The target is Prp, a ribosomal processing cysteine protease from Eubacteriales. Its binding site is mostly helical, with a strand and loops at the edges, and the binder is a 70-residue helical minibinder.

Target sequence: MTTVTFFKSDDIICGFEISGHSDYAEEGSDIVCAAISSAAYMTANTITEVLHINAQVTEDDGLMKVRMSPNDALKACDILSGLKLHLTALSEQYKNHIKVKFSEV

Starting binder: SENISPKDRELAESISLLQAHLIRFLKRKIAENPDSKRFNAQLKEVYSSYLNLRKYLSKETIRKFEAIIQ

The predicted pose of the binder on its target:
Amino acid sequence: MTTVTFFKSDDIICGFEISGHSDYAEEGSDIVCAAISSAAYMTANTITEVLHINAQVTEDDGLMKVRMSPNDALKACDILSGLKLHLTALSEQYKNHIKVKFSEV
Amino acid sequence: SENISPKDRELAESISLLQAHLIRFLKRKIAENPDSKRFNAQLKEVYSSYLNLRKYLSKETIRKFEAIIQ
Repeated sequence: MTTVTFFKSDDIICGFEISGHSDYAEEGSDIVCAAISSAAYMTANTITEVLHINAQVTEDDGLMKVRMSPNDALKACDILSGLKLHLTALSEQYKNHIKVKFSEV
Repeated sequence: SENISPKDRELAESISLLQAHLIRFLKRKIAENPDSKRFNAQLKEVYSSYLNLRKYLSKETIRKFEAIIQ
């Protein structure tokens, strides 16, 4: 199961976290995990390397976390909303592999 | 081959090629800044993810992957 958490402040998505304990009893979970991480990497790299936003990006084994100020989040709102739309759709297709949740910060 | 659906196998094939292009991008970023902890960590994770997918992939896809990341 891979968990995607979007961080919200006053209805503004200001970051996300991807974490997961891989349950190898579920067939295809490594495929779905790769799909999620590819989308997350594209989003983070777009924010920092295309939009030139100095977001806080943490990458560790099994964890990716992106945080930014609410003002910077407004500059990245289109790409962050796109990630939410994409991963929500993916979670509906792969319900046993993906959980999408929101956390107020 | 592993016991996955044709749809999931097609997804694995597509993702592995996207991973190859991401690795190529990351290698360039690391060449520009070899001490980047972020891009080095991302490269490690993407390649590890590819190795986990490799069991689902055709020989043709593996060959394409290797050509892209040269």

Binder helices 1 and 2 lie across a largely nonpolar surface formed by target I31, A34, A35 and Y41. Target D30 and Y94 flank one end, and a polar cluster of target N45, T48, E49 and E59 marks the other. All structures and binding changes here are computed, not measured in the lab. Substitutions always refer to the binder, and each variant is built on the incumbent, the best design so far.

## Variant 1: I15W and Y56N

The predicted outcome of I15W with Y56N is a loss of target engagement. On helix 1, isoleucine rests on target A34 and A35, whereas tryptophan leaves A34 and extends to target S38, A39 and H86. On helix 2, asparagine gives up the tyrosine's hydrogen bond to target D30 and only grazes target I31. Either the added bulk or the lost tyrosine could be responsible. The starting design remains the incumbent.

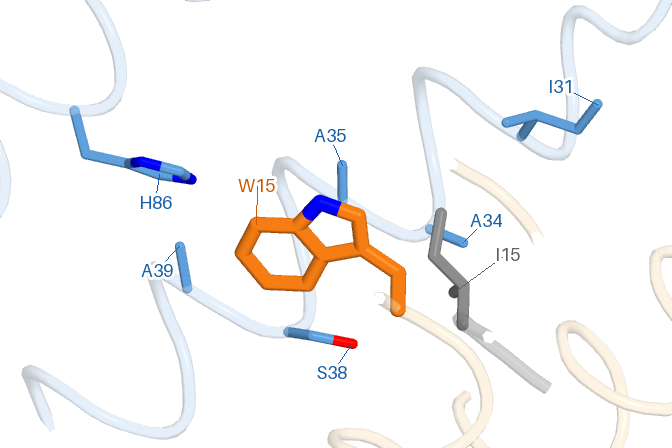
I15W, with the old side chain in gray, the new one in orange and target I31, A34, A35, S38, A39 and H86 in blue. The close-ups each come from a single predicted structure, whose polar contacts are dashed; the text counts only contacts that most of the models share.

## Variant 2: E66Y

Substitution E66Y | predicted affinity: flat. Neither side chain holds a contact with the target from this helix 3 position, which probably explains the indifference. The binder keeps E66.

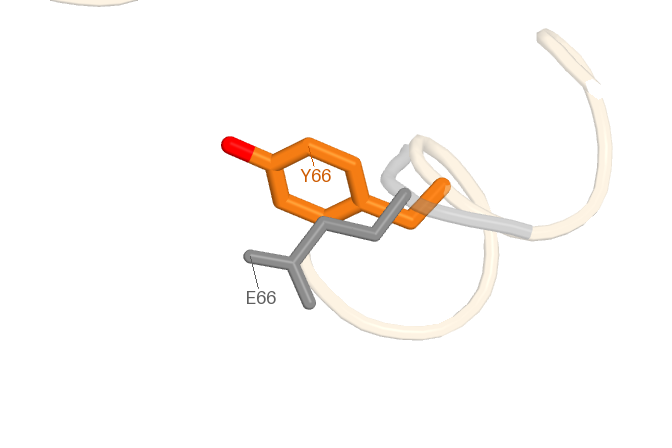
E66Y, with no target residue close enough to be drawn.

## Variant 3: F39A

F39A has essentially no effect on predicted binding. Removing the ring from helix 2 ends its contact with target E49, while binder L22 picks up target S38. The ring appears dispensable, but the incumbent is unchanged.

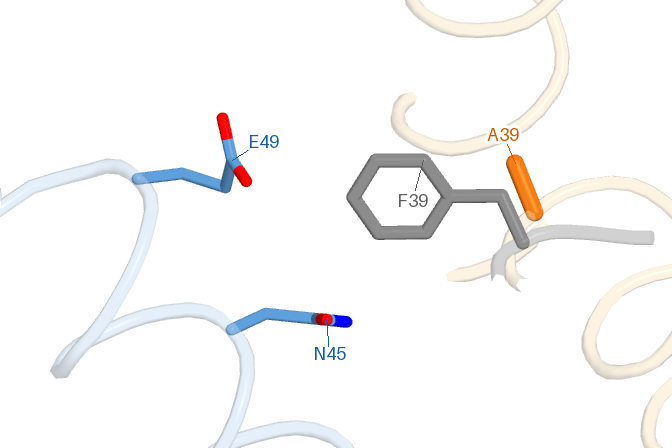
F39A beside target N45 and E49.

## Variant 4: L22Y

L22Y on the binder: modelled binding down against the incumbent. Like leucine, tyrosine leans on target Y41 from helix 1, and it adds a hydrogen bond to target N45. Elsewhere, binder Y56 loses its packing against target D30. The larger ring may disturb the fit more than the new bond repays. Binder L22 stays.

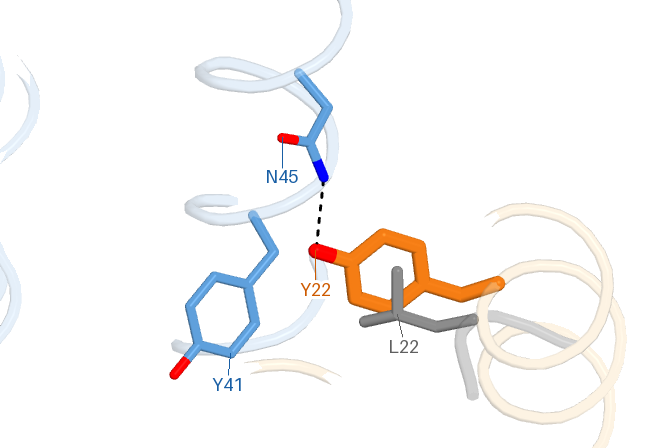
L22Y with target Y41 and N45.

## Variant 5: K7N

I'd call K7N neutral for predicted binding. The helix 1 lysine only brushes target Q93 and Y94 in this design, so little seems to be lost when asparagine makes no lasting contact. Lysine is retained.

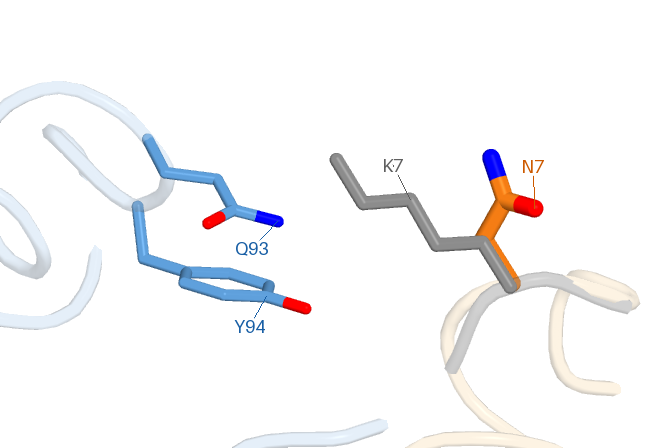
K7N near target Q93 and Y94.

## Variant 6: A41R

The computed outcome of A41R is improved engagement of the target. Alanine scarcely reaches target E59 from helix 2. Arginine lies along target E59 and D60, hydrogen-bonds to the D60 backbone and forms a salt bridge with target D61. Binder L18 also gains target M42, and binder E45 a hydrogen bond to target Y41. A long, positive side chain plausibly suits this acidic stretch. This variant becomes the incumbent.

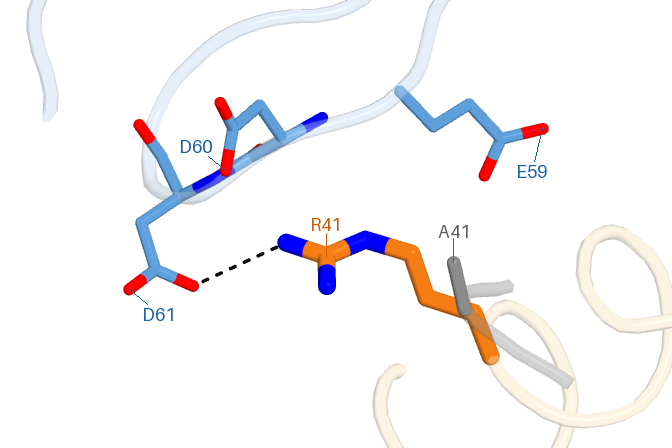
A41R alongside target E59, D60 and D61.

## Variant 7: I15V and R41S

Substitutions I15V and R41S | predicted affinity: up. Valine keeps the contacts with target A34 and A35 using one carbon fewer, and binder L11 now reaches target A35 too. Serine drops all the arginine's contacts. Binder L18 leaves target M42, and binder E45 no longer sits near the like charge of target D61. A closer fit or reduced repulsion could explain the gain, and this pair alone cannot separate them. Both substitutions carry forward.

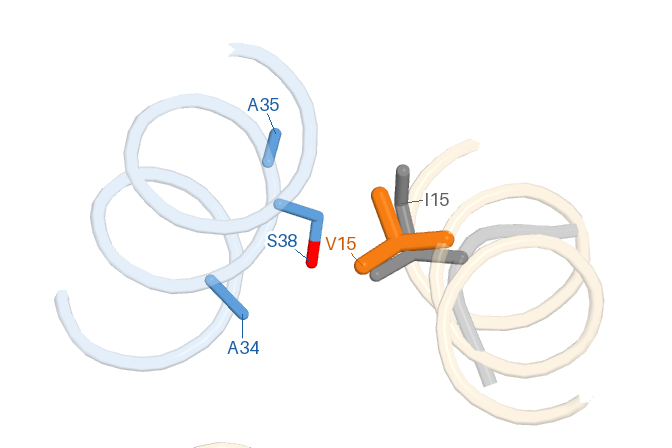
I15V with target A34, A35 and S38.

## Variant 8: R38A and L53S

R38A with L53S greatly weakens predicted binding. Alanine erases the arginine's hydrogen bonds to target N45 and T48, its packing against target T48 and V57, and its salt bridge with target E59. Further along helix 2, leucine covers target D30, I31 and A34, while serine only skims the first two. Both ends of the site lose contacts, so the cost cannot be assigned to one substitution. Neither is kept.

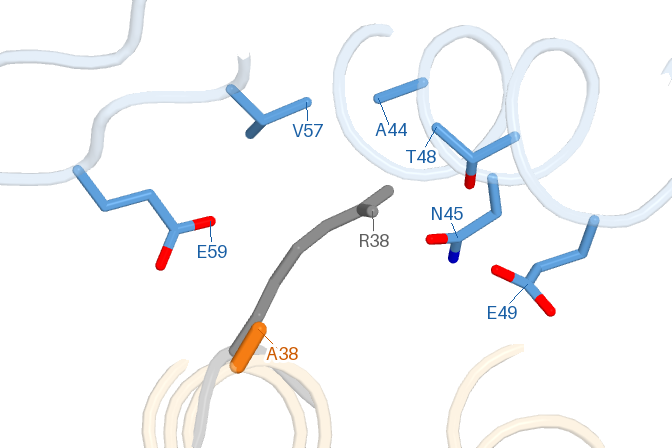
R38A among target A44, N45, T48, E49, V57 and E59.

## Variant 9: S41R

S41R on the binder: predicted binding level with the incumbent. Where serine has no lasting contact, arginine restores those with target E59, D60 and D61, but binder E45 again sits near D61, possibly offsetting them. Since the two residues rank alike here, I15V is the likely source of the gain in variant 7. Serine stays.

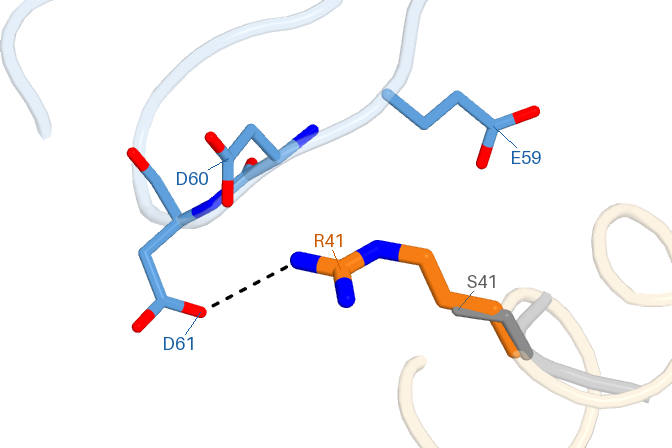
S41R beside target E59, D60 and D61.

## Variant 10: N52R and L53F

I'd call N52R with L53F a loser for predicted binding. On helix 2, arginine turns a glancing contact with target D30 into packing against target Y24 and D30. Phenylalanine keeps the leucine's contacts with target I31 and A34 but loses D30. Binder K55 and Y56 gain polar contacts with target E27, while binder D8 loses packing against target Y94. These mixed changes do not clearly explain the decline. The incumbent holds.

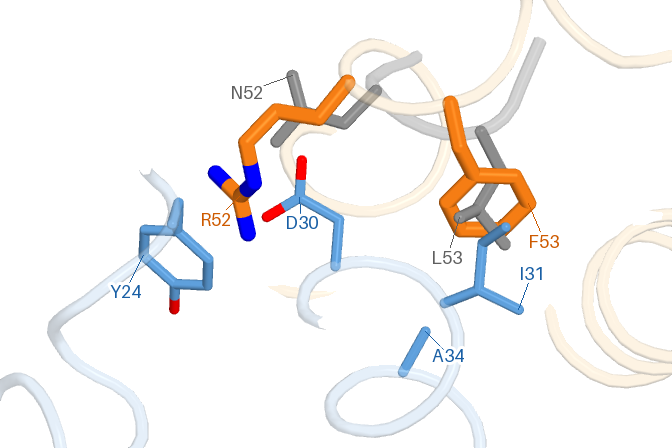
L53F and N52R with target Y24, D30, I31 and A34.

## Variant 11: V15T

For V15T, the predicted outcome is better engagement of the target. Threonine has nearly the shape of valine, with a hydroxyl replacing a methyl, and sits on the same target A34 and A35. Binder L11 gains target L90 and binder L22 gains target S38 and M42, while binder L53 loses target D30. No hydrogen bond from threonine to the target appears, so the benefit may come from how helix 1 settles. The incumbent now carries T15.

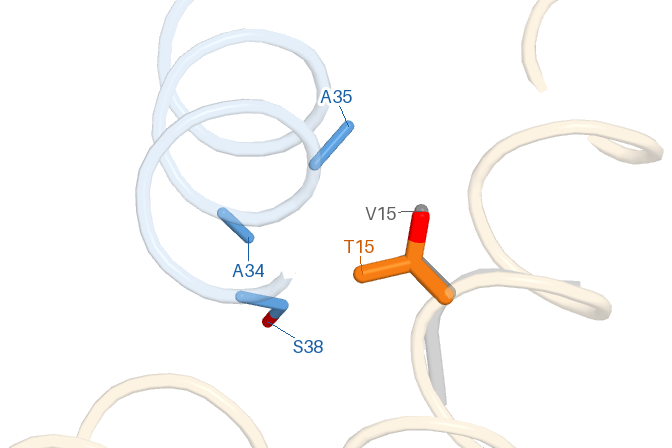
V15T near target A34, A35 and S38.

## Variant 12: L26S

Substitution L26S | predicted affinity: flat. Serine loses the leucine's faint contact with target N45 from helix 1. Binder R38 gains polar contacts with target A44 and E49, while binder Q42 releases target E59 and binder L11 leaves target L90. These shifts may cancel, and leucine is kept.

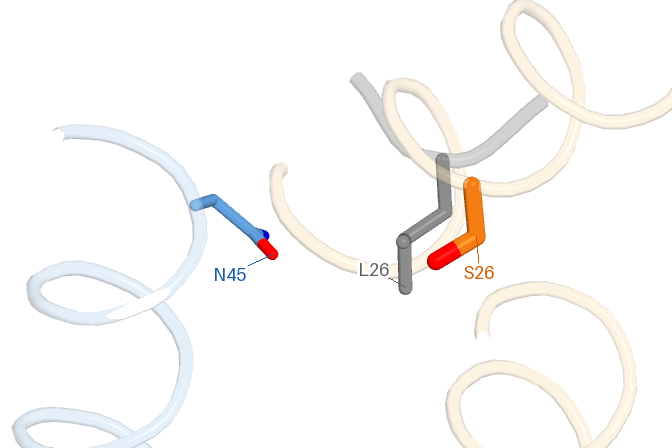
L26S next to target N45.

## Variant 13: K7V and L22Q

K7V with L22Q weakens modelled binding. In this incumbent, binder K7 hydrogen-bonds to the backbone of target Q93 and rests on target Y94, both of which valine hardly reaches. Glutamine hydrogen-bonds to target S38 but abandons the leucine's packing against target Y41 and M42. Together with L22Y, this suggests that hydrogen bonds are a poor trade for leucine's nonpolar fit, although K7V may share the cost. Both substitutions are dropped.

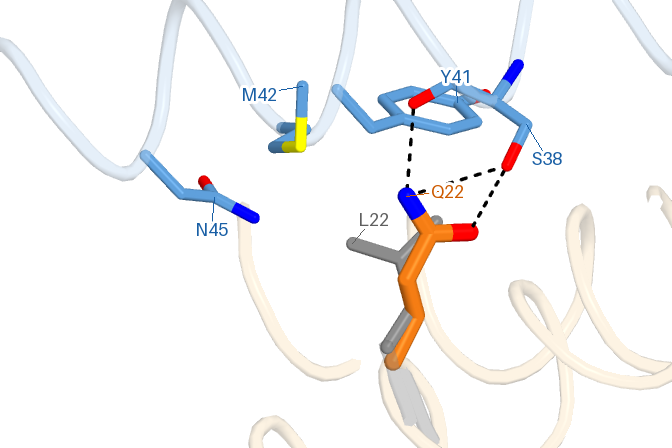
L22Q with target S38, Y41, M42 and N45.

## Variant 14: K55L

K55L on the binder: computed binding flat against the incumbent. Leucine removes a salt bridge from helix 2 to target D30 and makes no replacement contact. Water may compete for this charge pair, leaving it little net value. Lysine remains.

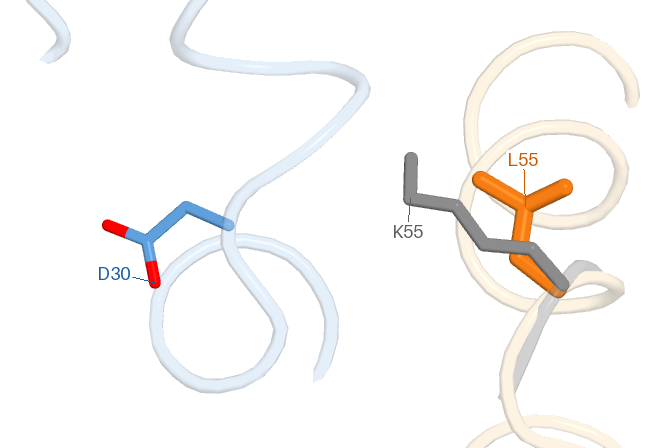
K55L beside target D30.

## Variant 15: F25Y

I'd count F25Y as a loss for predicted binding. The helix 1 phenylalanine lies against target N45 and E49, whereas tyrosine retains only N45. The added hydroxyl may be hard to accommodate and shift the ring. The binder keeps F25.

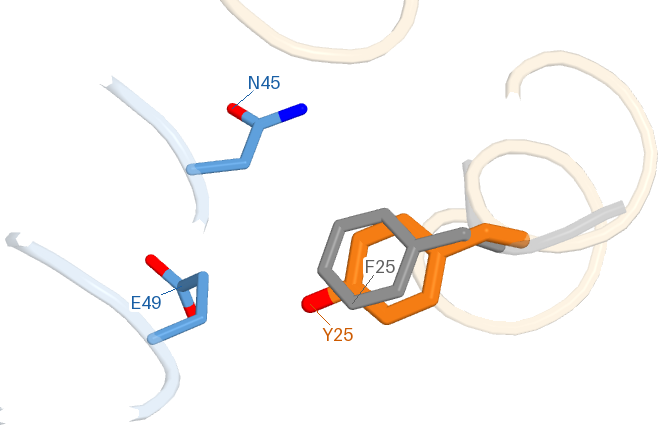
F25Y with target N45 and E49.

## Variant 16: I4W

The expected outcome of I4W is poorer engagement of the target. Isoleucine, in the loop before helix 1, just grazes target I31, and tryptophan finds no stable partner. So small a change in contacts does not explain the result. The incumbent stands.

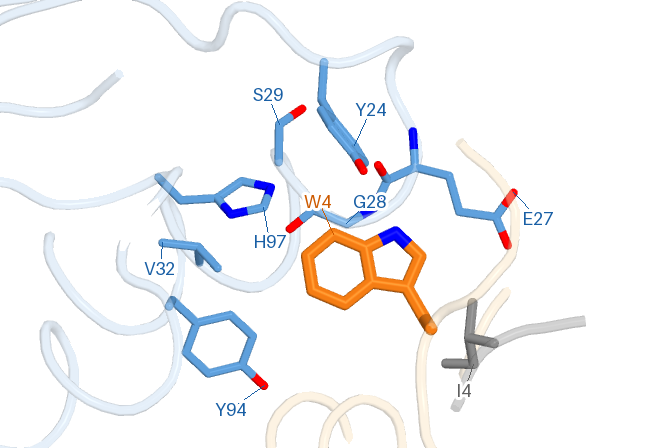
I4W with target Y24, E27, G28, S29, V32, Y94 and H97.

## Variant 17: K29L and R38V

Substitutions K29L and R38V | predicted affinity: down. On helix 1, leucine touches target N45 and E49 but cannot form the lysine's salt bridge with E49. Valine loses the arginine's network with target N45, T48, V57 and E59, keeping only a faint touch on E59. New packing by binder L18 and F25 apparently does not compensate. Both variants lacking binder R38 fare worse, though neither isolates it. The pair is not adopted.

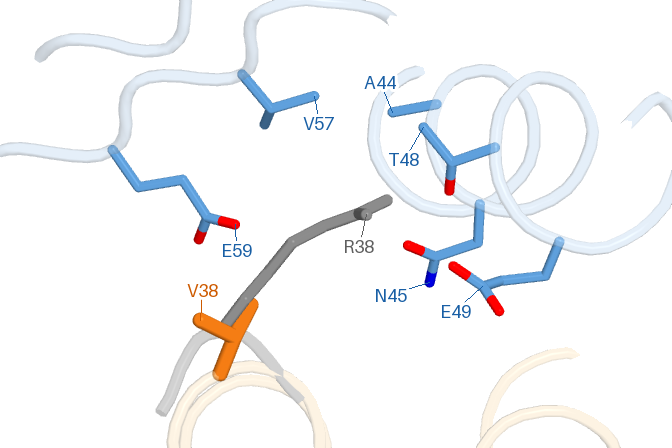
R38V among target A44, N45, T48, E49, V57 and E59.

## Variant 18: F39M

F39M leaves predicted binding about the same. Methionine takes over the ring's contact with target E49, and binder Q42 loses packing against target E59. As with F39A, the position appears tolerant. Phenylalanine stays.

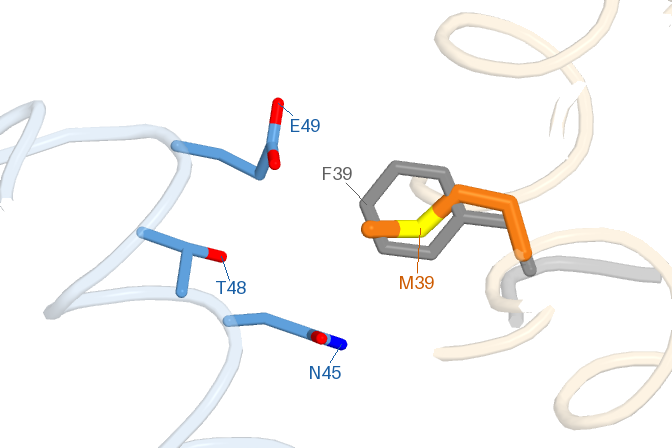
F39M near target N45, T48 and E49.

## Final design

The best design is variant 11, which differs from the start by I15T and A41S. It ranks far above the start for predicted binding, and its interface is modelled with confidence.

Final binder: SENISPKDRELAESTSLLQAHLIRFLKRKIAENPDSKRFNSQLKEVYSSYLNLRKYLSKETIRKFEAIIQ

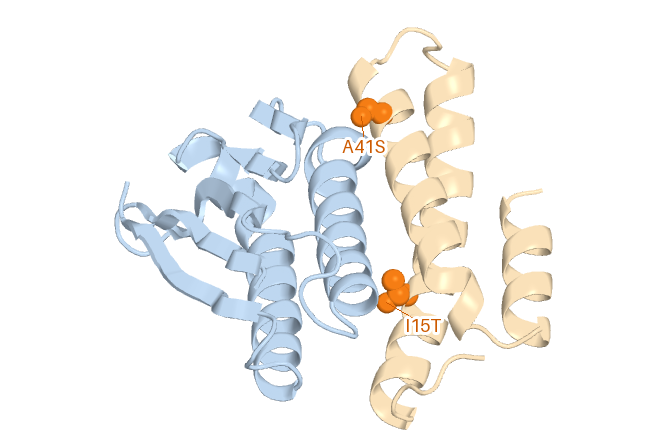
The whole final complex, with the target in pale blue, the binder in pale orange and the side chains that differ from the start as orange spheres.

## What the target wants

The predictions favor a closely fitting, mostly nonpolar face, with binder L11, A12 and L53 around target I31, and binder L22 and V46 against target Y41. Over target A34 and A35, binder position 15 does best with a small, branched side chain, threonine ahead of valine and valine apparently ahead of isoleucine.

Polar contacts frame this face. Binder R38 and Q42 engage the cluster around target N45 and E59, with binder F25 and K29 against target E49. At the other end, binder K7 and D8 meet target Q93 and Y94, and binder Y56 hydrogen-bonds to target D30. Serine and arginine serve about equally at binder position 41, and binder positions 26, 39, 55 and 66 tolerate the substitutions tried.

The predictions disfavor tyrosine at binder positions 22 and 25 and tryptophan at position 4. Paired substitutions argue, less directly, against bulk at 15, glutamine at 22, and replacing binder R38, L53 or Y56. Overall they favor side chains sized to the surface, and an extra hydrogen bond or salt bridge does not reliably improve predicted binding.